# Mutating a minibinder against the GST C-terminal domain of elongation factor 1-gamma 1

The target is the GST C-terminal domain of probable elongation factor 1-gamma 1 from Arabidopsis thaliana.

Target sequence: SLIEYAQIEQWIDFSSLEIYASILRWFGPRMGFMPYSAPAEEGAISTLKRALDALNTHLTSNTYLVGHSITLADIITVCNLNLGFATVMTKKFTSEFPHVERYFWTVVNQPNFTKVLGDVKQTEAVPPI

Starting minibinder, 63 residues: MTAEELDERDVELVRRVYKEVQKEYGETITDEAIEEALRRLRAAKLAIAEEAQEMSERGEARQ

Backbone model:
């Protein structure tokens, strides 16, 4: 429907601009992609937590982001979260967002995702600078 | 892994997942829709690159 298409577009923008961007601002300096700045990292973590909090709230009563099946919104969002889970989002960090954890592992372990992403592992520690 | 390699890797992973989902569900997300979503992902990366350059020009970043 037109409402569902609009919701998909909003989630894609949210996922890329709030979740992915924040993860990259946190992770990038630690891989040497960008200069390190403690205030910038603090801002990135804060933004990411607010975004994950909003996502966690939505996922309390929803299996997928829009409607009752996987959409492009989920594909983008799970792939963006995968960067985070693999690099900076430790179990200690993600335990604050249990519905995001459930959502991520539920979707990423489906055959269509595992065929591409493999057996996804969560990082045990934030990389040192 | 370089920043350029990370950029292309993430985009390619999304395309590949999209193709697998398309096969399994029997419905298609248009190629135009997936390419638009990838443009948005690239835009997020560009914004971060511009932010990083501004930090360097202001001398606020540590190297």
């Amino acid at each position: 429907s037109l409402i569902e298409y609009a919701q998909i577009e909003q989630w894609i923008d949210f996922s890329s601009l709030e979740i992915y961007a924040s993860i990259l601002r946190w992770f990038g300096p630690r891989m040497g992609f960008m200069p390190y700045s403690a205030p910038a990292e603090e801002g990135a973590i804060s933004t990411l937590k607010r975004a994950l909090d909003a996502l966690n709230t939505h996922l309390t009563s929803n299996t997928y982001l829009v409607g009752h099946s996987i959409t492009l919104a989920d594909i983008i969002t799970v792939c963006n979260l995968n960067l985070g889970f693999a690099t900076v989002m430790t179990k200690k960090f993600t335990s604050e967002f249990p519905h995001v954890e459930r959502y991520f592992w539920t979707v990423v372990n489906q055959p269509n995702f595992t065929k591409v992403l493999g057996d996804v592992k969560q990082t045990e520690a934030v990389p040192p600078i | 892994m370089t920043a350029e390699e990370l950029d292309e890797r993430d985009v390619e992973l999304v395309r590949r997942v999209y193709k697998e989902v398309q096969k399994e569900y029997g419905e298609t997300i248009t190629d135009e829709a997936i390419e638009e979503a990838l443009r948005r992902l690239r835009a997020a990366k560009l914004a971060i690159a511009e932010e990083a350059q501004e930090m360097s020009e202001r001398g606020e970043a540590r190297q």

The binder lays two helices across a mostly helical site. Helix 1 runs from the target's Phe33, past Tyr20, onto a hydrophobic surface that includes Ile75, Cys79, Phe113, Val116 and Leu117. Helix 2 passes the target's acidic Glu9 and Asp13 and continues toward Arg25, Met34 and Pro35.

None of these binders has been made or assayed, so all structures and binding effects are predictions. Each candidate is built from and compared with the reference, the best design so far, which at first is the starting sequence.

## A3P

Binder Ala3, at the beginning of helix 1, rests against the target's Phe33. With proline here, predicted affinity is about the same, and the reference stays. Pro3 keeps the contact, and a helix's first turn generally accommodates proline well.

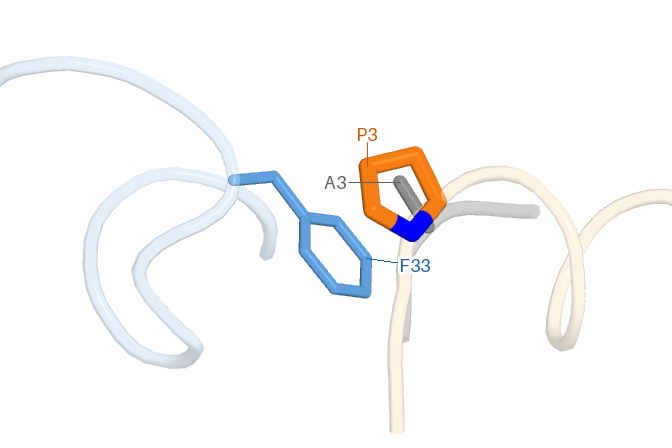
A3P beside target Phe33, with the old side chain in gray, the new one in orange and target residues in blue. Dashes in these pictures mark polar contacts in a single prediction; the text counts only contacts that most of the models share.

## D10P

Binder Asp10, in helix 1, forms a hydrogen bond with the target's Tyr20. Proline is expected to make little difference and is not kept. It lies against Tyr20 instead, while binder Lys45 loses its own hydrogen bond to that residue. Binder Leu6 and Leu41 gain contacts with target Phe27 and Ser16, respectively, which may offset the losses.

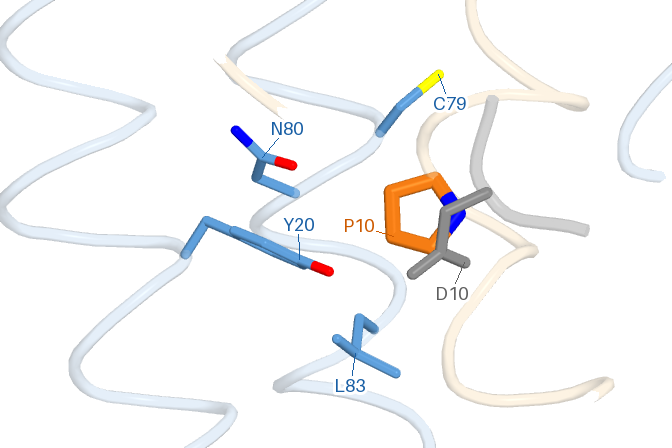
D10P with target Tyr20, Cys79, Asn80 and Leu83.

## R40K

In helix 2, binder Arg40 forms salt bridges with the target's Glu9 and Asp13. Lysine leaves predicted affinity essentially unchanged, so arginine remains. The bridges survive, suggesting that either positive side chain suits this acidic patch.

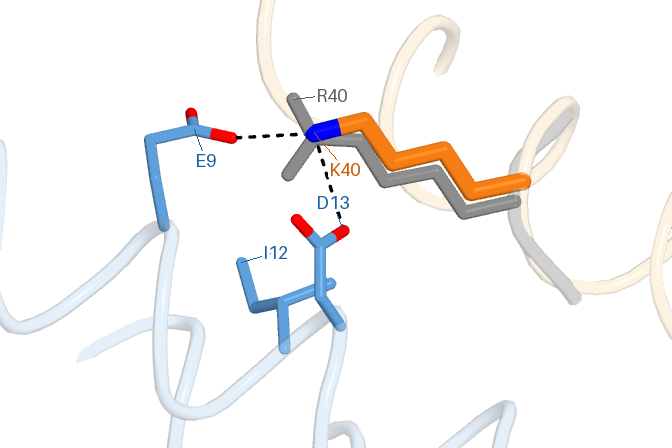
R40K with target Glu9, Ile12 and Asp13.

## V17Y

Binder Val17, in helix 1, sits among the target's Ile75, Cys79, Phe113, Val116 and Leu117. Predicted affinity decreases sharply with tyrosine, and the mutation is dropped. The binder can no longer be placed reliably on the target, so its new contacts are unknown. A pocket that closely surrounds valine probably has no room for a large aromatic ring.

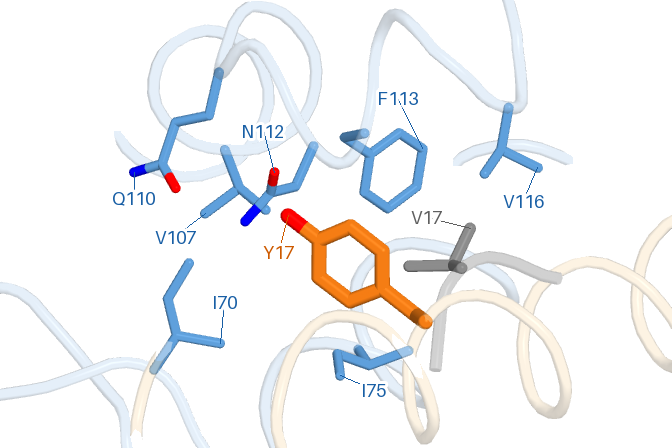
V17Y with target residues including Ile75, Phe113 and Val116.

## D10Y

This candidate puts tyrosine in place of binder Asp10, the hydrogen-bond partner of target Tyr20. The mutation is expected to help greatly, and the candidate becomes the reference.

Tyr10 lies against the target's Tyr20 and Cys79, and hydrogen bonds to the backbone of Cys79 and Asn80 and to the Asn80 side chain. Farther along, binder Leu13 and Glu20 now meet target Val116, and binder Val21 meets target Phe113, although binder Lys45 loses its contacts with Tyr20. Proline also removes the negative charge without a predicted gain, so the benefit likely comes from tyrosine itself: its ring covers target surface and carries a hydroxyl to partners that aspartate cannot reach.

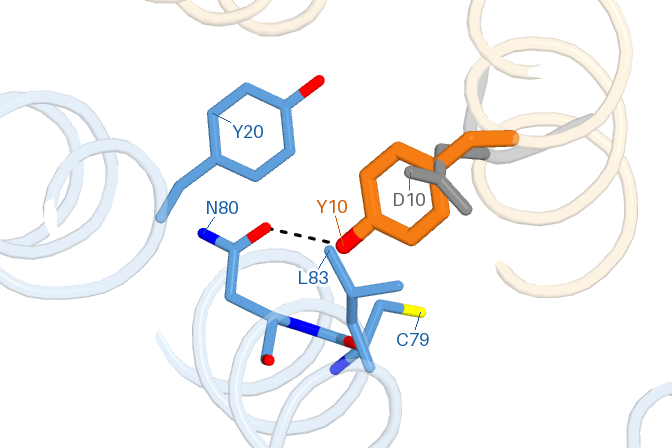
D10Y with target Tyr20, Cys79, Asn80 and Leu83.

## Q22K

Binder Gln22, late in helix 1, makes no consistent contact with the target. Lysine is expected neither to help nor to hurt, and is left out. It too stays clear of the target, which probably explains the result. Binder Leu13 and Val17 lose contact with target Val116 and Ile75, respectively, at no evident cost.

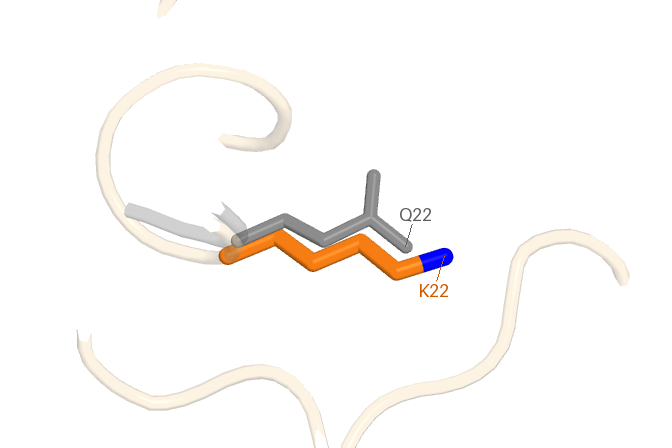
Q22K, with no target residue near enough to be drawn.

## I48V

Binder Ile48, in helix 2, nestles among the target's Ala21, Leu24, Arg25 and Met34. Predicted affinity increases with valine, and I48V joins D10Y in the reference. Shorter by one carbon, Val48 keeps these contacts except the one with Leu24. It may fit more comfortably, but the contacts alone do not explain the gain.

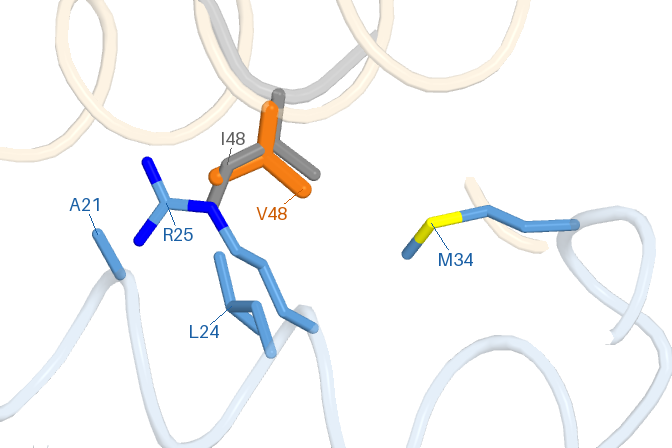
I48V with target Ala21, Leu24, Arg25 and Met34.

## Y18A

In helix 1, binder Tyr18 only grazes the target's Ile75. Alanine is expected to help and is carried forward. Ala18 itself just brushes target Leu72 and Ile75, but the surrounding contacts shift. Binder Ala37 gains target Leu72, and binder Tyr10 trades its packing against target Cys79 for Leu83, while binder Leu13 and Val17 lose target Val116 and Ile75. Removing a ring that contributes little contact may let the helices settle better.

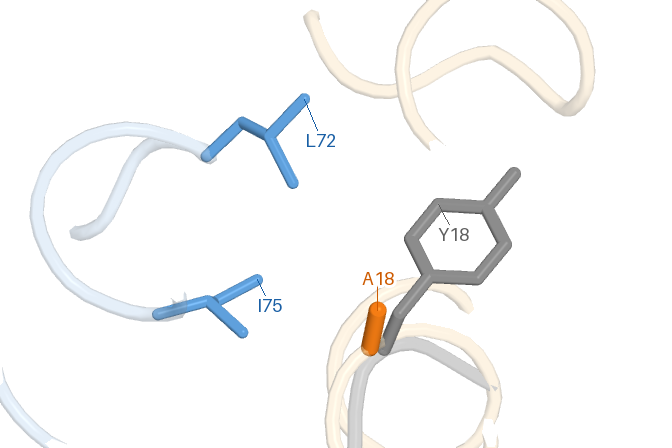
Y18A with target Leu72 and Ile75.

## S56L

Binder Ser56, late in helix 2, lightly touches the target's Pro35. Predicted affinity holds steady with leucine, and the reference is unchanged. Leu56 makes fuller contact with Pro35, while binder Ala52 moves from target Met34 to Pro35, so the changes on this target loop may balance out.

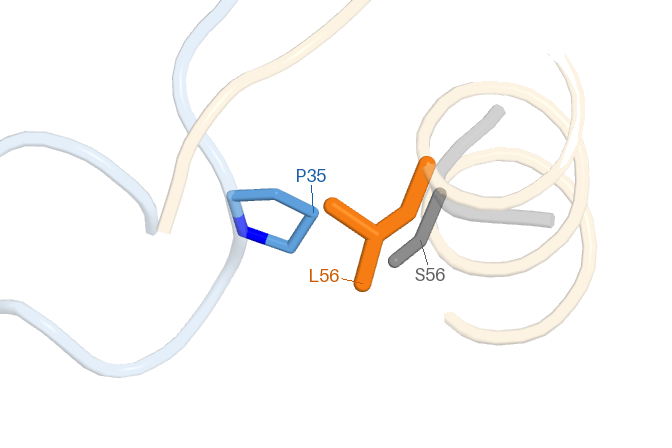
S56L beside target Pro35.

## I34V

Binder Ile34, in helix 2, has only marginal contact with the target's Leu72. Shortening it to valine has little predicted effect, so isoleucine stays. Val34 is just as marginal, although binder Ile29 picks up target Thr71. The position seems too peripheral for one carbon to matter.

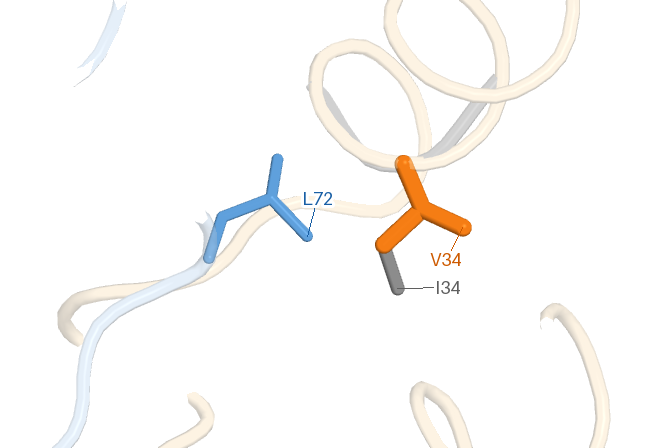
I34V beside target Leu72.

## K45G and S56L

This candidate changes two residues in helix 2. In the reference, binder Lys45 lies against the target's Tyr20 and Leu24, and binder Ser56 grazes target Pro35. Together the mutations increase predicted affinity, and both enter the reference.

Gly45 scarcely reaches Tyr20 and Leu24, while Leu56 rests on Pro35. Near the binder's N-terminus, Met1, Ala3 and Leu6 gain contacts with target Phe33, Met34 and Phe27, respectively. Binder Leu41 and Ala44 lose theirs with target Ile76 and Tyr20. Because S56L alone is neutral on the same reference, K45G appears to matter, either by itself or in partnership with it. Removing a long, charged side chain may allow this end of the binder to sit closer.

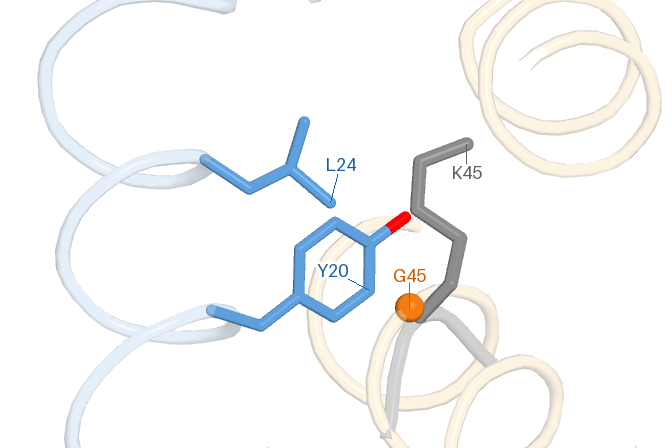
K45G with target Tyr20 and Leu24.

## V21L

Binder Val21, in helix 1, contacts the target's Ile75, Asn112 and Phe113. Leucine is expected to bind about as well and is not adopted. It retains those neighbors and also reaches target Ile70. There appears to be spare room here, but an added contact need not raise predicted affinity.

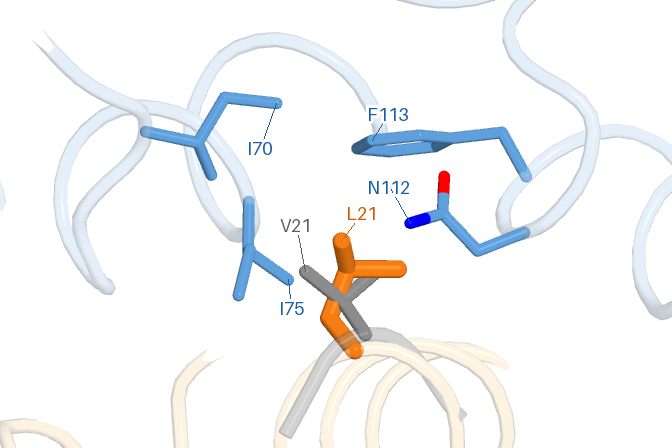
V21L with target Ile70, Ile75, Asn112 and Phe113.

## A18S

Binder Ala18 makes only glancing contact with the target's Ile75 in the current reference. Serine is expected to hurt, so alanine stays. The binder adopts a different pose, with Ser18 skimming target Ile12, Leu72 and Ile76. A hydroxyl may be poorly suited to these nonpolar neighbors, though the altered pose makes a single cause hard to assign.

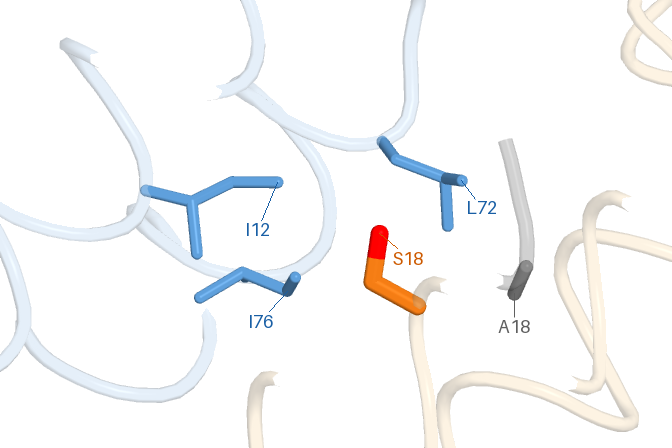
A18S with target Ile12, Leu72 and Ile76, the old binder overlaid on the new pose.

## V21T

Here threonine replaces binder Val21, which touches target Ile75, Asn112 and Phe113. Predicted affinity hardly moves, and valine is retained. Thr21 keeps Ile75 and Asn112, loses Phe113 and forms a hydrogen bond to Asn112, while binder Glu24 gives up its own. Binder Val17 regains target Ile75, and binder Tyr25 loses target Ile70. These exchanges plausibly cancel.

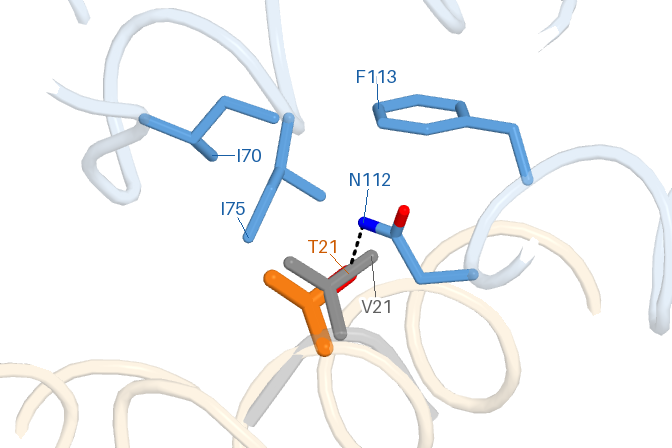
V21T with target Ile70, Ile75, Asn112 and Phe113.

## A18L

Binder Ala18, just within reach of target Ile75, now becomes leucine. No clear change in affinity is predicted, and the reference stands. Leu18 packs against the target's Leu72, Ile75 and Ile76, so the position can hold a larger residue. With alanine favored over both tyrosine and serine, and leucine matching it, the preference seems to be for a nonpolar, aliphatic side chain.

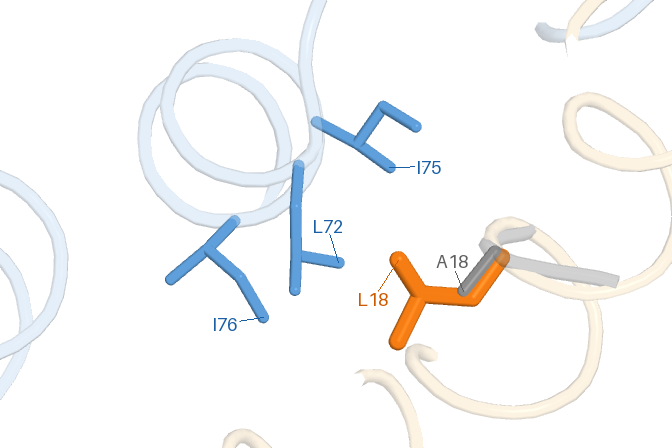
A18L with target Leu72, Ile75 and Ile76.

## L6A

Early in helix 1, binder Leu6 contacts the target's Phe27 and Phe33. Trimming it to alanine is predicted to be roughly neutral, and leucine remains. Ala6 keeps only Phe33. Binder Ala3 loses target Met34, while binder Ala52 gains target Pro35. The Phe27 contact may contribute little, or its loss may be compensated.

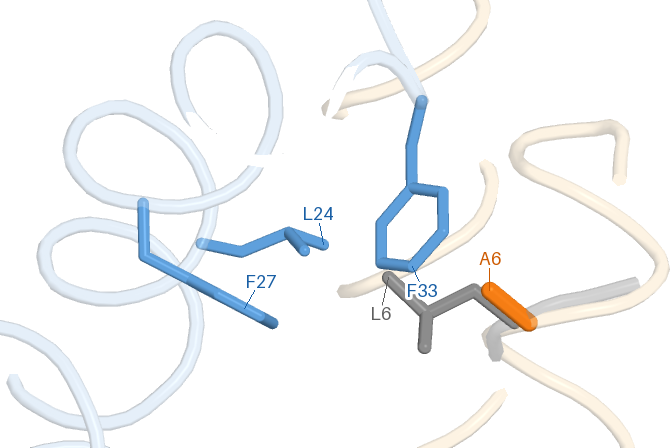
L6A with target Leu24, Phe27 and Phe33.

## Q63V

Gln63, the binder's C-terminal residue, brushes the target's Pro35. Valine leaves predicted affinity about where it is and is not carried forward. Its contact with Pro35 is equally faint, although binder Ala52 now meets that residue too. A chain end is probably too mobile to gain much from a more hydrophobic side chain.

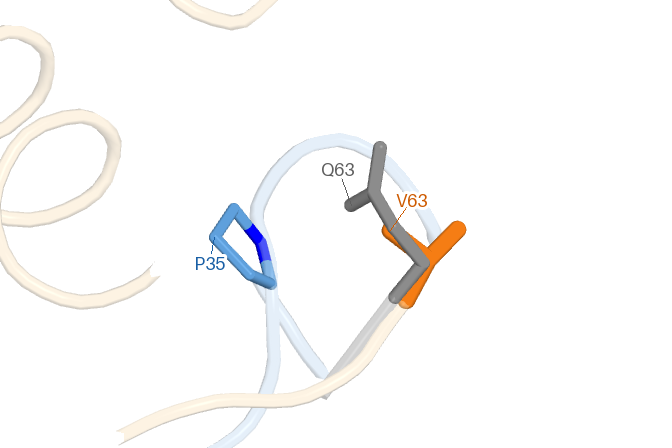
Q63V beside target Pro35.

## The final design

The best design carries D10Y, Y18A, K45G, I48V and S56L, and its predicted affinity is far higher than that of the starting binder. Its interface is modelled with confidence.

Final sequence: MTAEELDERYVELVRRVAKEVQKEYGETITDEAIEEALRRLRAAGLAVAEEAQEMLERGEARQ

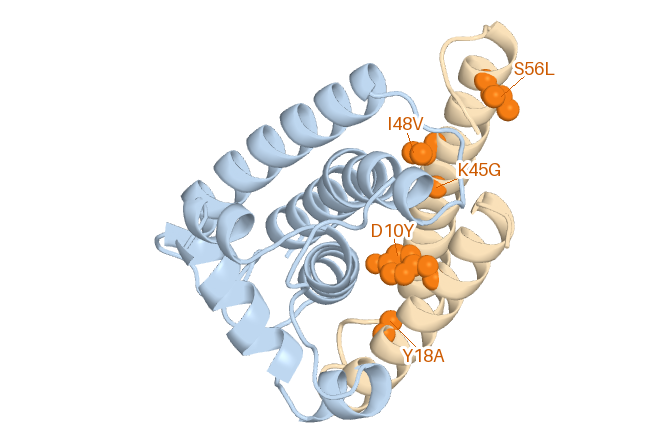
The final complex, with the target in pale blue, the binder in pale orange and the side chains that differ from the start as orange spheres.

## What this target wants from a binder

On binder helix 1, the predictions favor tyrosine at position 10, with its ring against target Tyr20 and hydrogen bonds to target Cys79 and Asn80. They also favor a compact hydrophobic residue, valine, at position 17, facing target Cys79, Phe113, Val116 and Leu117. Binder position 18 does best with alanine or leucine, while position 21 accepts valine, leucine or threonine.

On binder helix 2, either arginine or lysine at position 40 pairs with target Glu9 and Asp13. Valine is preferred to isoleucine at position 48, and glycine at 45 is favored in combination with leucine at 56.

The predictions argue most strongly against tyrosine at binder position 17, and also against serine or tyrosine at 18. The substitutions tried at binder positions 3, 6, 22, 34 and 63 make little predicted difference.